# A nanobody interface on an Enterococcus transcobalamin-like domain

A loop phenylalanine stands out at this site on the transcobalamin-like C-terminal domain-containing protein from Enterococcus. Tryptophan and isoleucine side chains from the binder, a 119-residue nanobody (VHH), gather around it in the starting complex.

Target sequence: MKKIYWFSLVGCILLLMSGCTTVGSSKEENQQSKTEQTQQKQQTTTIIIQEDGKQLSSKTVSFKTGDNLLTVLKENFAIEEEQGFITSIDGHKQDKQKQKYWTFTIDGKSATKGAKEIVLKKNQQIVFDLAKI

Starting nanobody sequence: EVQLVESGGGVVQPGGSLRLSCAASGFTFSDFHMSWVRQAPGKGPEWVSRIRNLGGWTYYADSVKGRFTISRDNSKNTLYLQMNSLRPEDTALYYCARWIGAWAGPDSSSQGTLVTVSS

Computed backbone of the complex, before any changes:
Amino acid sequence: MKKIYWFSLVGCILLLMSGCTTVGSSKEENQQSKTEQTQQKQQTTTIIIQEDGKQLSSKTVSFKTGDNLLTVLKENFAIEEEQGFITSIDGHKQDKQKQKYWTFTIDGKSATKGAKEIVLKKNQQIVFDLAKI
Amino acid sequence: EVQLVESGGGVVQPGGSLRLSCAASGFTFSDFHMSWVRQAPGKGPEWVSRIRNLGGWTYYADSVKGRFTISRDNSKNTLYLQMNSLRPEDTALYYCARWIGAWAGPDSSSQGTLVTVSS
Repeated sequence: MKKIYWFSLVGCILLLMSGCTTVGSSKEENQQSKTEQTQQKQQTTTIIIQEDGKQLSSKTVSFKTGDNLLTVLKENFAIEEEQGFITSIDGHKQDKQKQKYWTFTIDGKSATKGAKEIVLKKNQQIVFDLAKI
Repeated sequence: EVQLVESGGGVVQPGGSLRLSCAASGFTFSDFHMSWVRQAPGKGPEWVSRIRNLGGWTYYADSVKGRFTISRDNSKNTLYLQMNSLRPEDTALYYCARWIGAWAGPDSSSQGTLVTVSS
């Protein structure tokens, strides 16, 4: 397993049903083996959750073309909403008395659309920060 | 009951100006950051501008920076949006809202005030 050419034996199970040559990609993973192109074609972006600028978590999340930020957030974090605003992420709640609110940036810019209206793009950095305003 | 009533919309030519007002009641206005949001026909709502509860700090969407100015008068419980150098793409229903953090997306919208920019 440590040696690179030992690799081909394992690949045989996953890729042998491919079909370009005599053995073809005809049955393609339809079933089982898709993996490599998927990794190259898979769109991912990074979502970072912070409090007071200190990272609480960071996830590289997968998405399909056309997916919006809110859907992907709910798939990867525990989200609470109130009156159209995100009020809690993974149990970290806003606090009006301390003036601490969730805000987010996309590639360093403050967002101007709701998370439901933001279509994800690959290789973005999306940062949610719970901080005093 | 929280009430926000927008006014000042209308039809204007490109390059014109309008001043929107938002009269607030049913809550302590000076406790809340306030925002203007717009929704163009057939599009989702877009956050336009925000102002801190006691004034001073303001934020603008890139599409309106330098053309729009948000302000508030806490003694009159009123929020304002001065819109200058209006463009056809500014055509939208404008409404004010309390800003309470990261916006998830559209909820029930208020009535708003319609701004139409056309030749």

All complexes described here are computed models, and the outcomes are predicted from them rather than measured. Numbering runs sequentially along each chain and follows no antibody scheme.

The phenylalanine is target F85, met by W99, I100 and W103 of the binder's third complementarity-determining region (CDR3). Binder A102, W103 and A104 hydrogen-bond through their main chain to that of the target. Outside this loop, binder H33 meets target Q99 and Y101, while binder W47 and A61 rest against target T112. Each mutant is built on the running best, initially the starting design, and compared with it.

## The base and centre of CDR3

With R98L + D107S, binding to the target is expected to decrease sharply relative to the running best. Binder R98 originally only brushes target Q83 and F85, whereas binder D107 lies against target Q83 and G84 and hydrogen-bonds to the G84 backbone. The mutant cannot be placed reliably, so its contacts are unknown. Serine may be too short to keep that bond, or leucine may unsettle the base of the loop, and the pair does not distinguish these explanations.

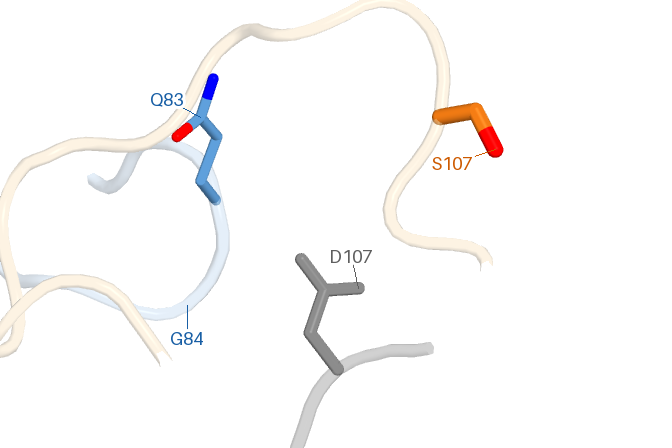
D107S laid onto the running best's pose near target Q83 and G84, with the old side chain gray, the new one orange and target residues blue. Here and below, any dashes link polar atoms that lie close in one sampled model; only those that persist from model to model count as bonds in the text.

Predicted binding strength for A102Y + A104N is far lower than for the running best. Binder A102 pairs its backbone with target I86 and W102 and nestles against them and F104. Binder A104 does likewise with the backbone of target G84, A115 and K116 while touching L70 and E81. No dependable complex emerges for the mutant. Backbone pairing demands a close approach, which either larger side chain could obstruct.

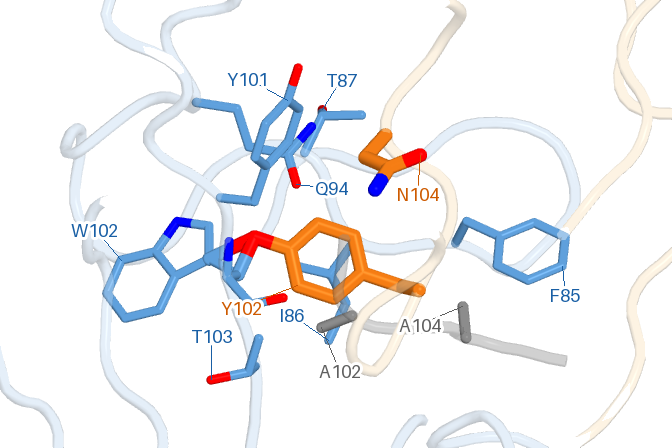
A102Y + A104N, with target residues including F85, I86, Q94 and W102.

Of the running best and the G101A + A102T mutant, the better predicted binder is the running best, by a wide margin. Binder G101 makes only glancing contact with target F85, Q94, Y101 and W102, but it leads directly into the backbone pairing of binder A102. The mutant's position on the target is unresolved. An added methyl at 101 may restrict the turn, or the branched threonine at 102 may crowd target I86 and W102.

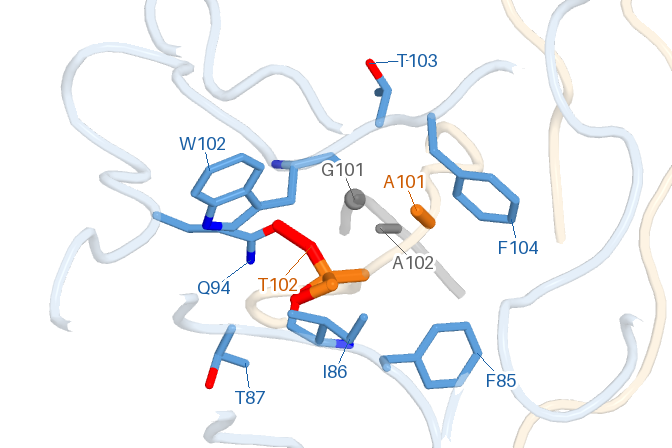
G101A + A102T, with target residues including F85, I86, W102 and F104.

Once H33F + G101Q is introduced, binding is expected to fall far below that of the running best. Binder H33, in CDR1, hydrogen-bonds to target Q99 and leans on target Y101. Phenylalanine keeps a ring but has no polar side-chain atom for such a bond, while glutamine adds bulk where binder G101 had none. Either change could be responsible, and modelling gives no trustworthy arrangement to inspect.

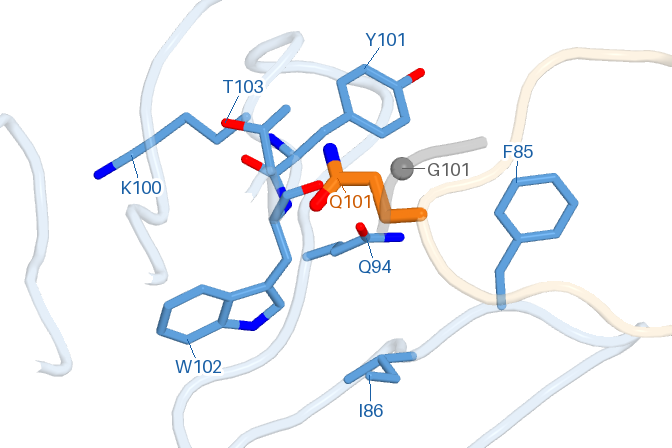
G101Q laid onto the running best's pose, near target F85, Q94, Y101 and W102.

Modelled binding for I100Y + W103G appears much weaker than for the running best. Both original binder residues press on target F85. In addition, I100 has a backbone hydrogen bond to target Q94, and W103 covers target K113 and G114 and pairs with the A115 main chain. The mutant has no well-defined binding mode. Glycine removes a broad nonpolar surface and may loosen the loop, although a poor fit of tyrosine could also contribute.

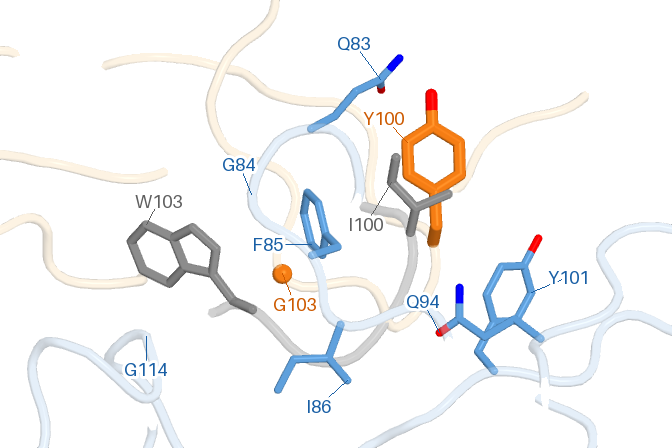
I100Y + W103G laid onto the running best's pose, near target Q83, F85, Q94 and G114.

Between the running best and A104F, the prediction strongly favors the running best. This single replacement isolates binder A104, which fits against target L70 and E81 while its backbone bonds to G84, A115 and K116. The contacts of the phenylalanine cannot be established. A reasonable inference is that the space accepts a methyl group, but that a benzyl group pushes the main chain away from its partners.

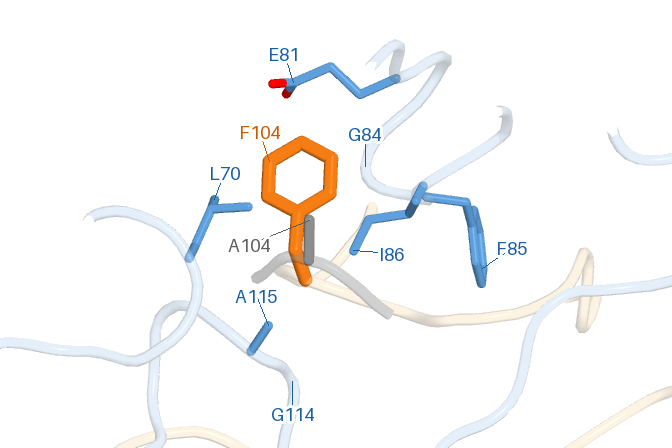
A104F, with target residues including L70, E81, G84 and A115.

With G101L, binding is expected to drop steeply relative to the running best. Binder G101 merely skims target F85, Q94, Y101 and W102, so leucine might seem able to add packing among these rings. Instead, the mutant finds no convincing placement. Light contact at a glycine need not signal spare room, because glycine also permits backbone angles that are costly for other residues.

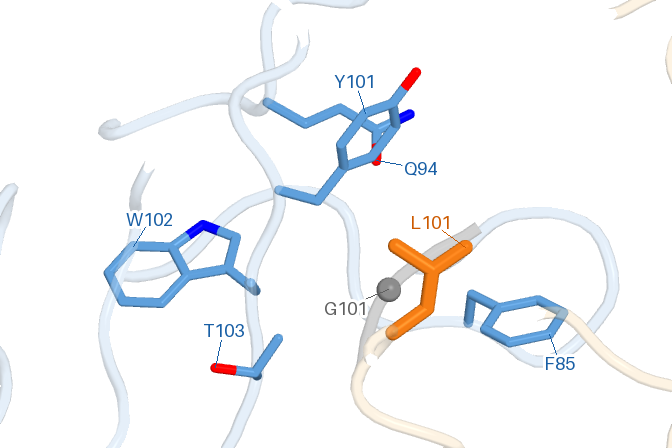
G101L, with target F85, Q94, Y101, W102 and T103.

Computed binding strength for G101V is also far lower than for the running best. Valine is smaller than leucine but branches next to the backbone, and the faint contacts of binder G101 again give way to an uncertain complex. The results together suggest a need for glycine's flexibility or minimal size, which the contacts alone do not reveal.

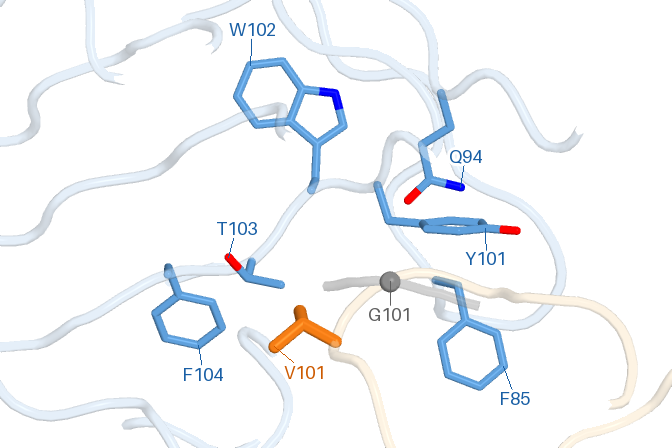
G101V, with target residues including F85, Q94, Y101 and W102.

## The flanks of CDR3 and their neighbors

Of the running best and G105R + D107G, the running best is predicted to bind better. Binder G105 grazes target G84, G114, A115 and K116, and binder D107 holds the target loop at Q83 and G84. The new contacts remain undetermined. Arginine may be repelled by target K116, while glycine gives up the aspartate side chain and presumably its hold on G84. Neither effect is isolated.

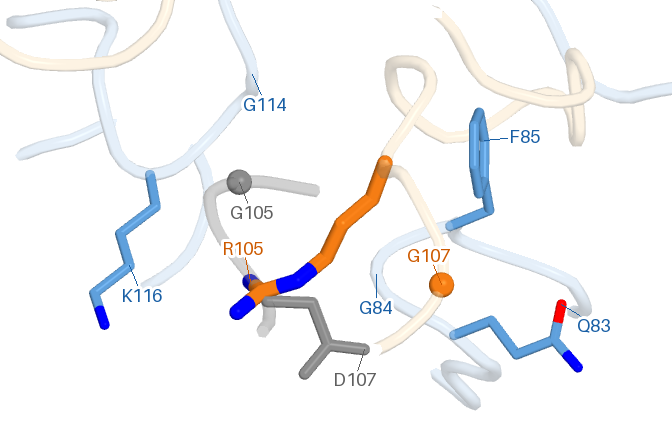
G105R + D107G laid onto the running best's pose, near target Q83, G84, G114 and K116.

Once A102I is made, binding is expected to decrease greatly relative to the running best. Binder A102 sits among target I86, W102 and F104, a nonpolar setting that should suit isoleucine chemically, yet the mutant cannot be positioned with confidence. Size is the likely obstacle, since a bulkier residue could prevent backbone pairing with target I86 and W102. This reading also fits the earlier mutants carrying tyrosine or threonine here.

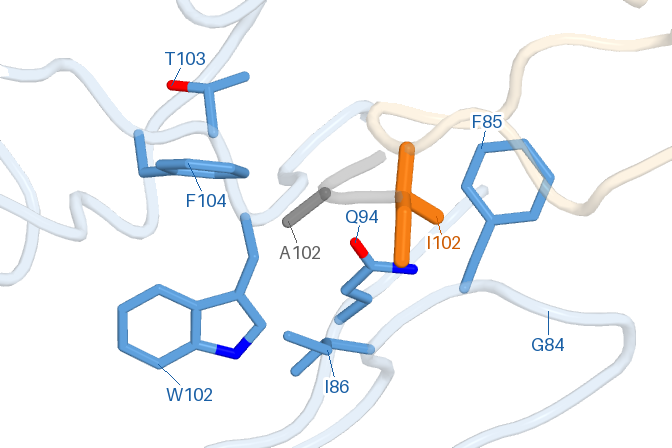
A102I laid onto the running best's pose, near target F85, I86, W102 and F104.

Predicted binding strength for W99I is lower than for the running best. Binder W99 spreads across target F85, Y101, T103 and I133, whereas no reliable geometry is obtained with isoleucine. Hydrophobic character alone appears insufficient, probably because a compact aliphatic group cannot span the surface covered by the flat indole. The starting design remains the running best.

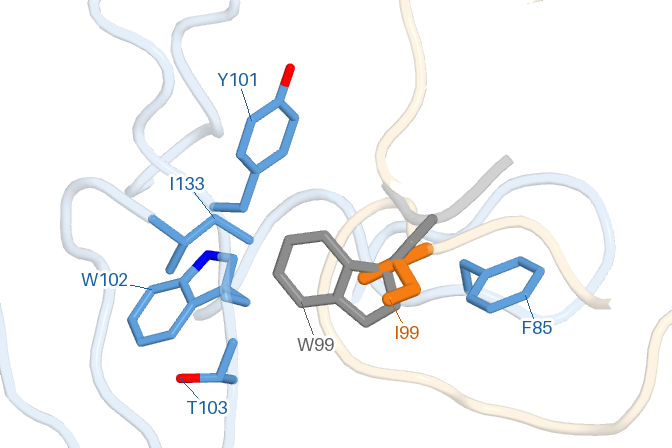
W99I, with target F85, Y101, W102, T103 and I133.

Of the running best and F32D + P106R, the better predicted binder is the mutant. Binder F32 scarcely reaches target K96, but D32 forms a salt bridge with it. Binder P106 lies at the fringe of target K116 and E117, whereas R106 forms a salt bridge with target E81 and rests on G84, although it also approaches the like charge of K74. The new charge pairing plausibly outweighs that repulsion, but neither replacement can be credited alone. Both are carried forward in the new running best.

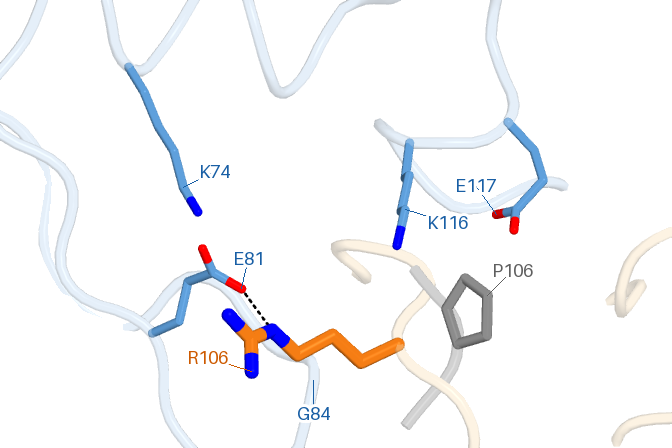
P106R, with target K74, E81, G84, K116 and E117.

With G105Y added, binding is expected to increase greatly relative to the running best. Binder G105 has only marginal contact with target G84, G114 and K116 in this background. Y105 lies against target L70, G84 and K116, hydrogen-bonds to E81 and pairs its backbone with G84. Tyrosine seems suited to this mixed patch, offering a ring to the leucine and the lysine's aliphatic stem, and a hydroxyl to the carboxylate. The replacement joins F32D + P106R in the running best.

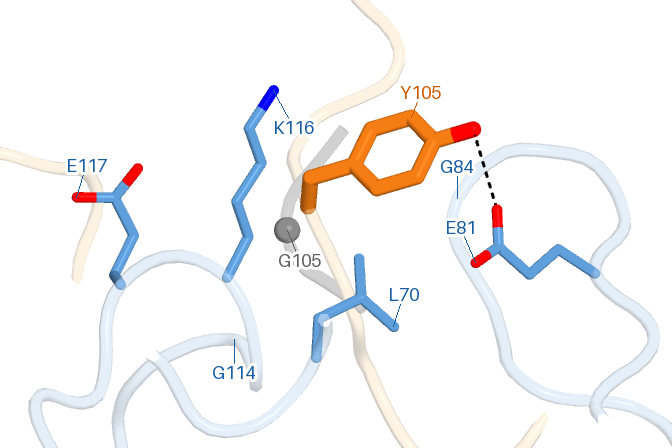
G105Y, with target residues including L70, E81, G84 and K116.

Modelled binding strength for R98Q + Y105L is far lower than for the running best. In that design, binder R98 hydrogen-bonds to target Q83, which the shorter, neutral glutamine may not reach. Leucine at binder position 105 retains nonpolar bulk but lacks the flat ring and any hydroxyl for target E81. Without a credible placement of the mutant, and with both changed together, the loss cannot be assigned to either. Neither is kept.

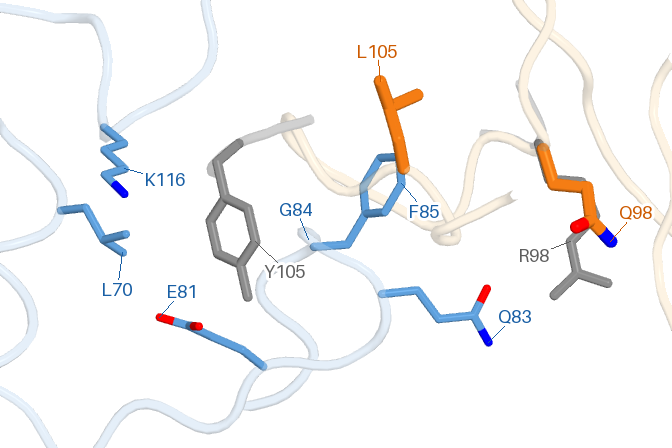
R98Q + Y105L laid onto the running best's pose, near target L70, E81, Q83 and K116.

Between the running best and G101R + Y105P, the running best is by far the better predicted binder. Proline lacks the ring and hydroxyl that binder Y105 presents to target L70, K116 and E81, and it has no amide hydrogen, which may break the backbone pairing with G84. Arginine replaces the lightly contacting binder G101, where leucine and valine are each unfavorable alone. The mutant's binding mode is unclear, and either replacement could account for the result.

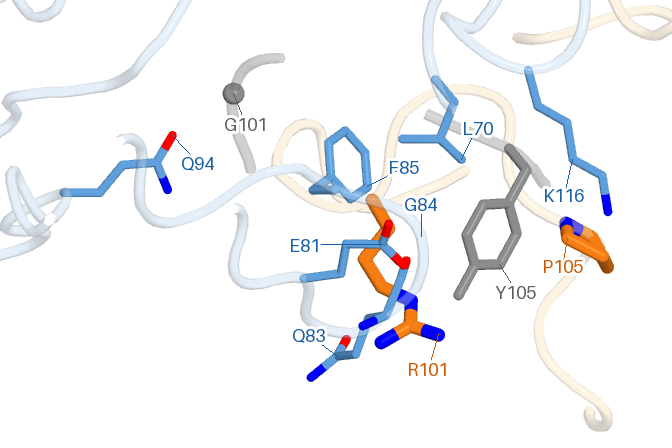
G101R + Y105P laid onto the running best's pose, near target E81, G84, F85 and Q94.

## The interface as a whole

The best design overall is F32D + G105Y + P106R. Its interface is modelled with confidence, and it is predicted to bind far better than the starting nanobody.

Final nanobody sequence: EVQLVESGGGVVQPGGSLRLSCAASGFTFSDDHMSWVRQAPGKGPEWVSRIRNLGGWTYYADSVKGRFTISRDNSKNTLYLQMNSLRPEDTALYYCARWIGAWAYRDSSSQGTLVTVSS

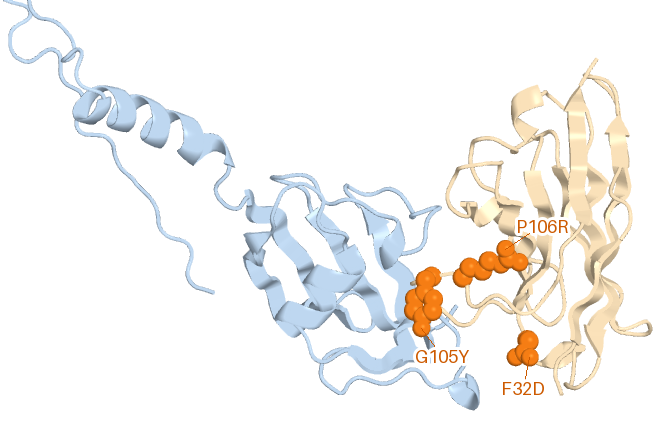
The whole final complex, with the target pale blue, the binder pale orange and the side chains of F32D + G105Y + P106R as orange spheres.

The predictions favor a CDR3 that lays its backbone directly against the target's. Binder positions 102 to 105 carry this pairing, to target G84, I86, W102, A115 and K116, and glycine at 101 and alanine at 102 and 104 appear to make the close approach possible. Large side chains are favored between and beside them: tryptophan at 99 over target Y101, T103 and I133, isoleucine at 100 and tryptophan at 103 against target F85, and tyrosine at 105 among target L70, E81 and K116.

Around this core, the predictions favor complementary polar groups. Binder D32 pairs with target K96, binder H33 with target Q99, and binder R98 and D107 meet target Q83, while framework P45 and W47 rest on target E117 and T112, respectively. None of these positions is tested alone. The case for binder R106 is less certain still, since its salt bridge is not among the final model's main contacts.

The clearest changes to avoid, according to the predictions, are added bulk at binder positions 101, 102 and 104, even where the surroundings are hydrophobic, and loss of the broad ring at 99. On the evidence of paired replacements, removing the rings at 103 and 105 or shortening D107 is also best avoided.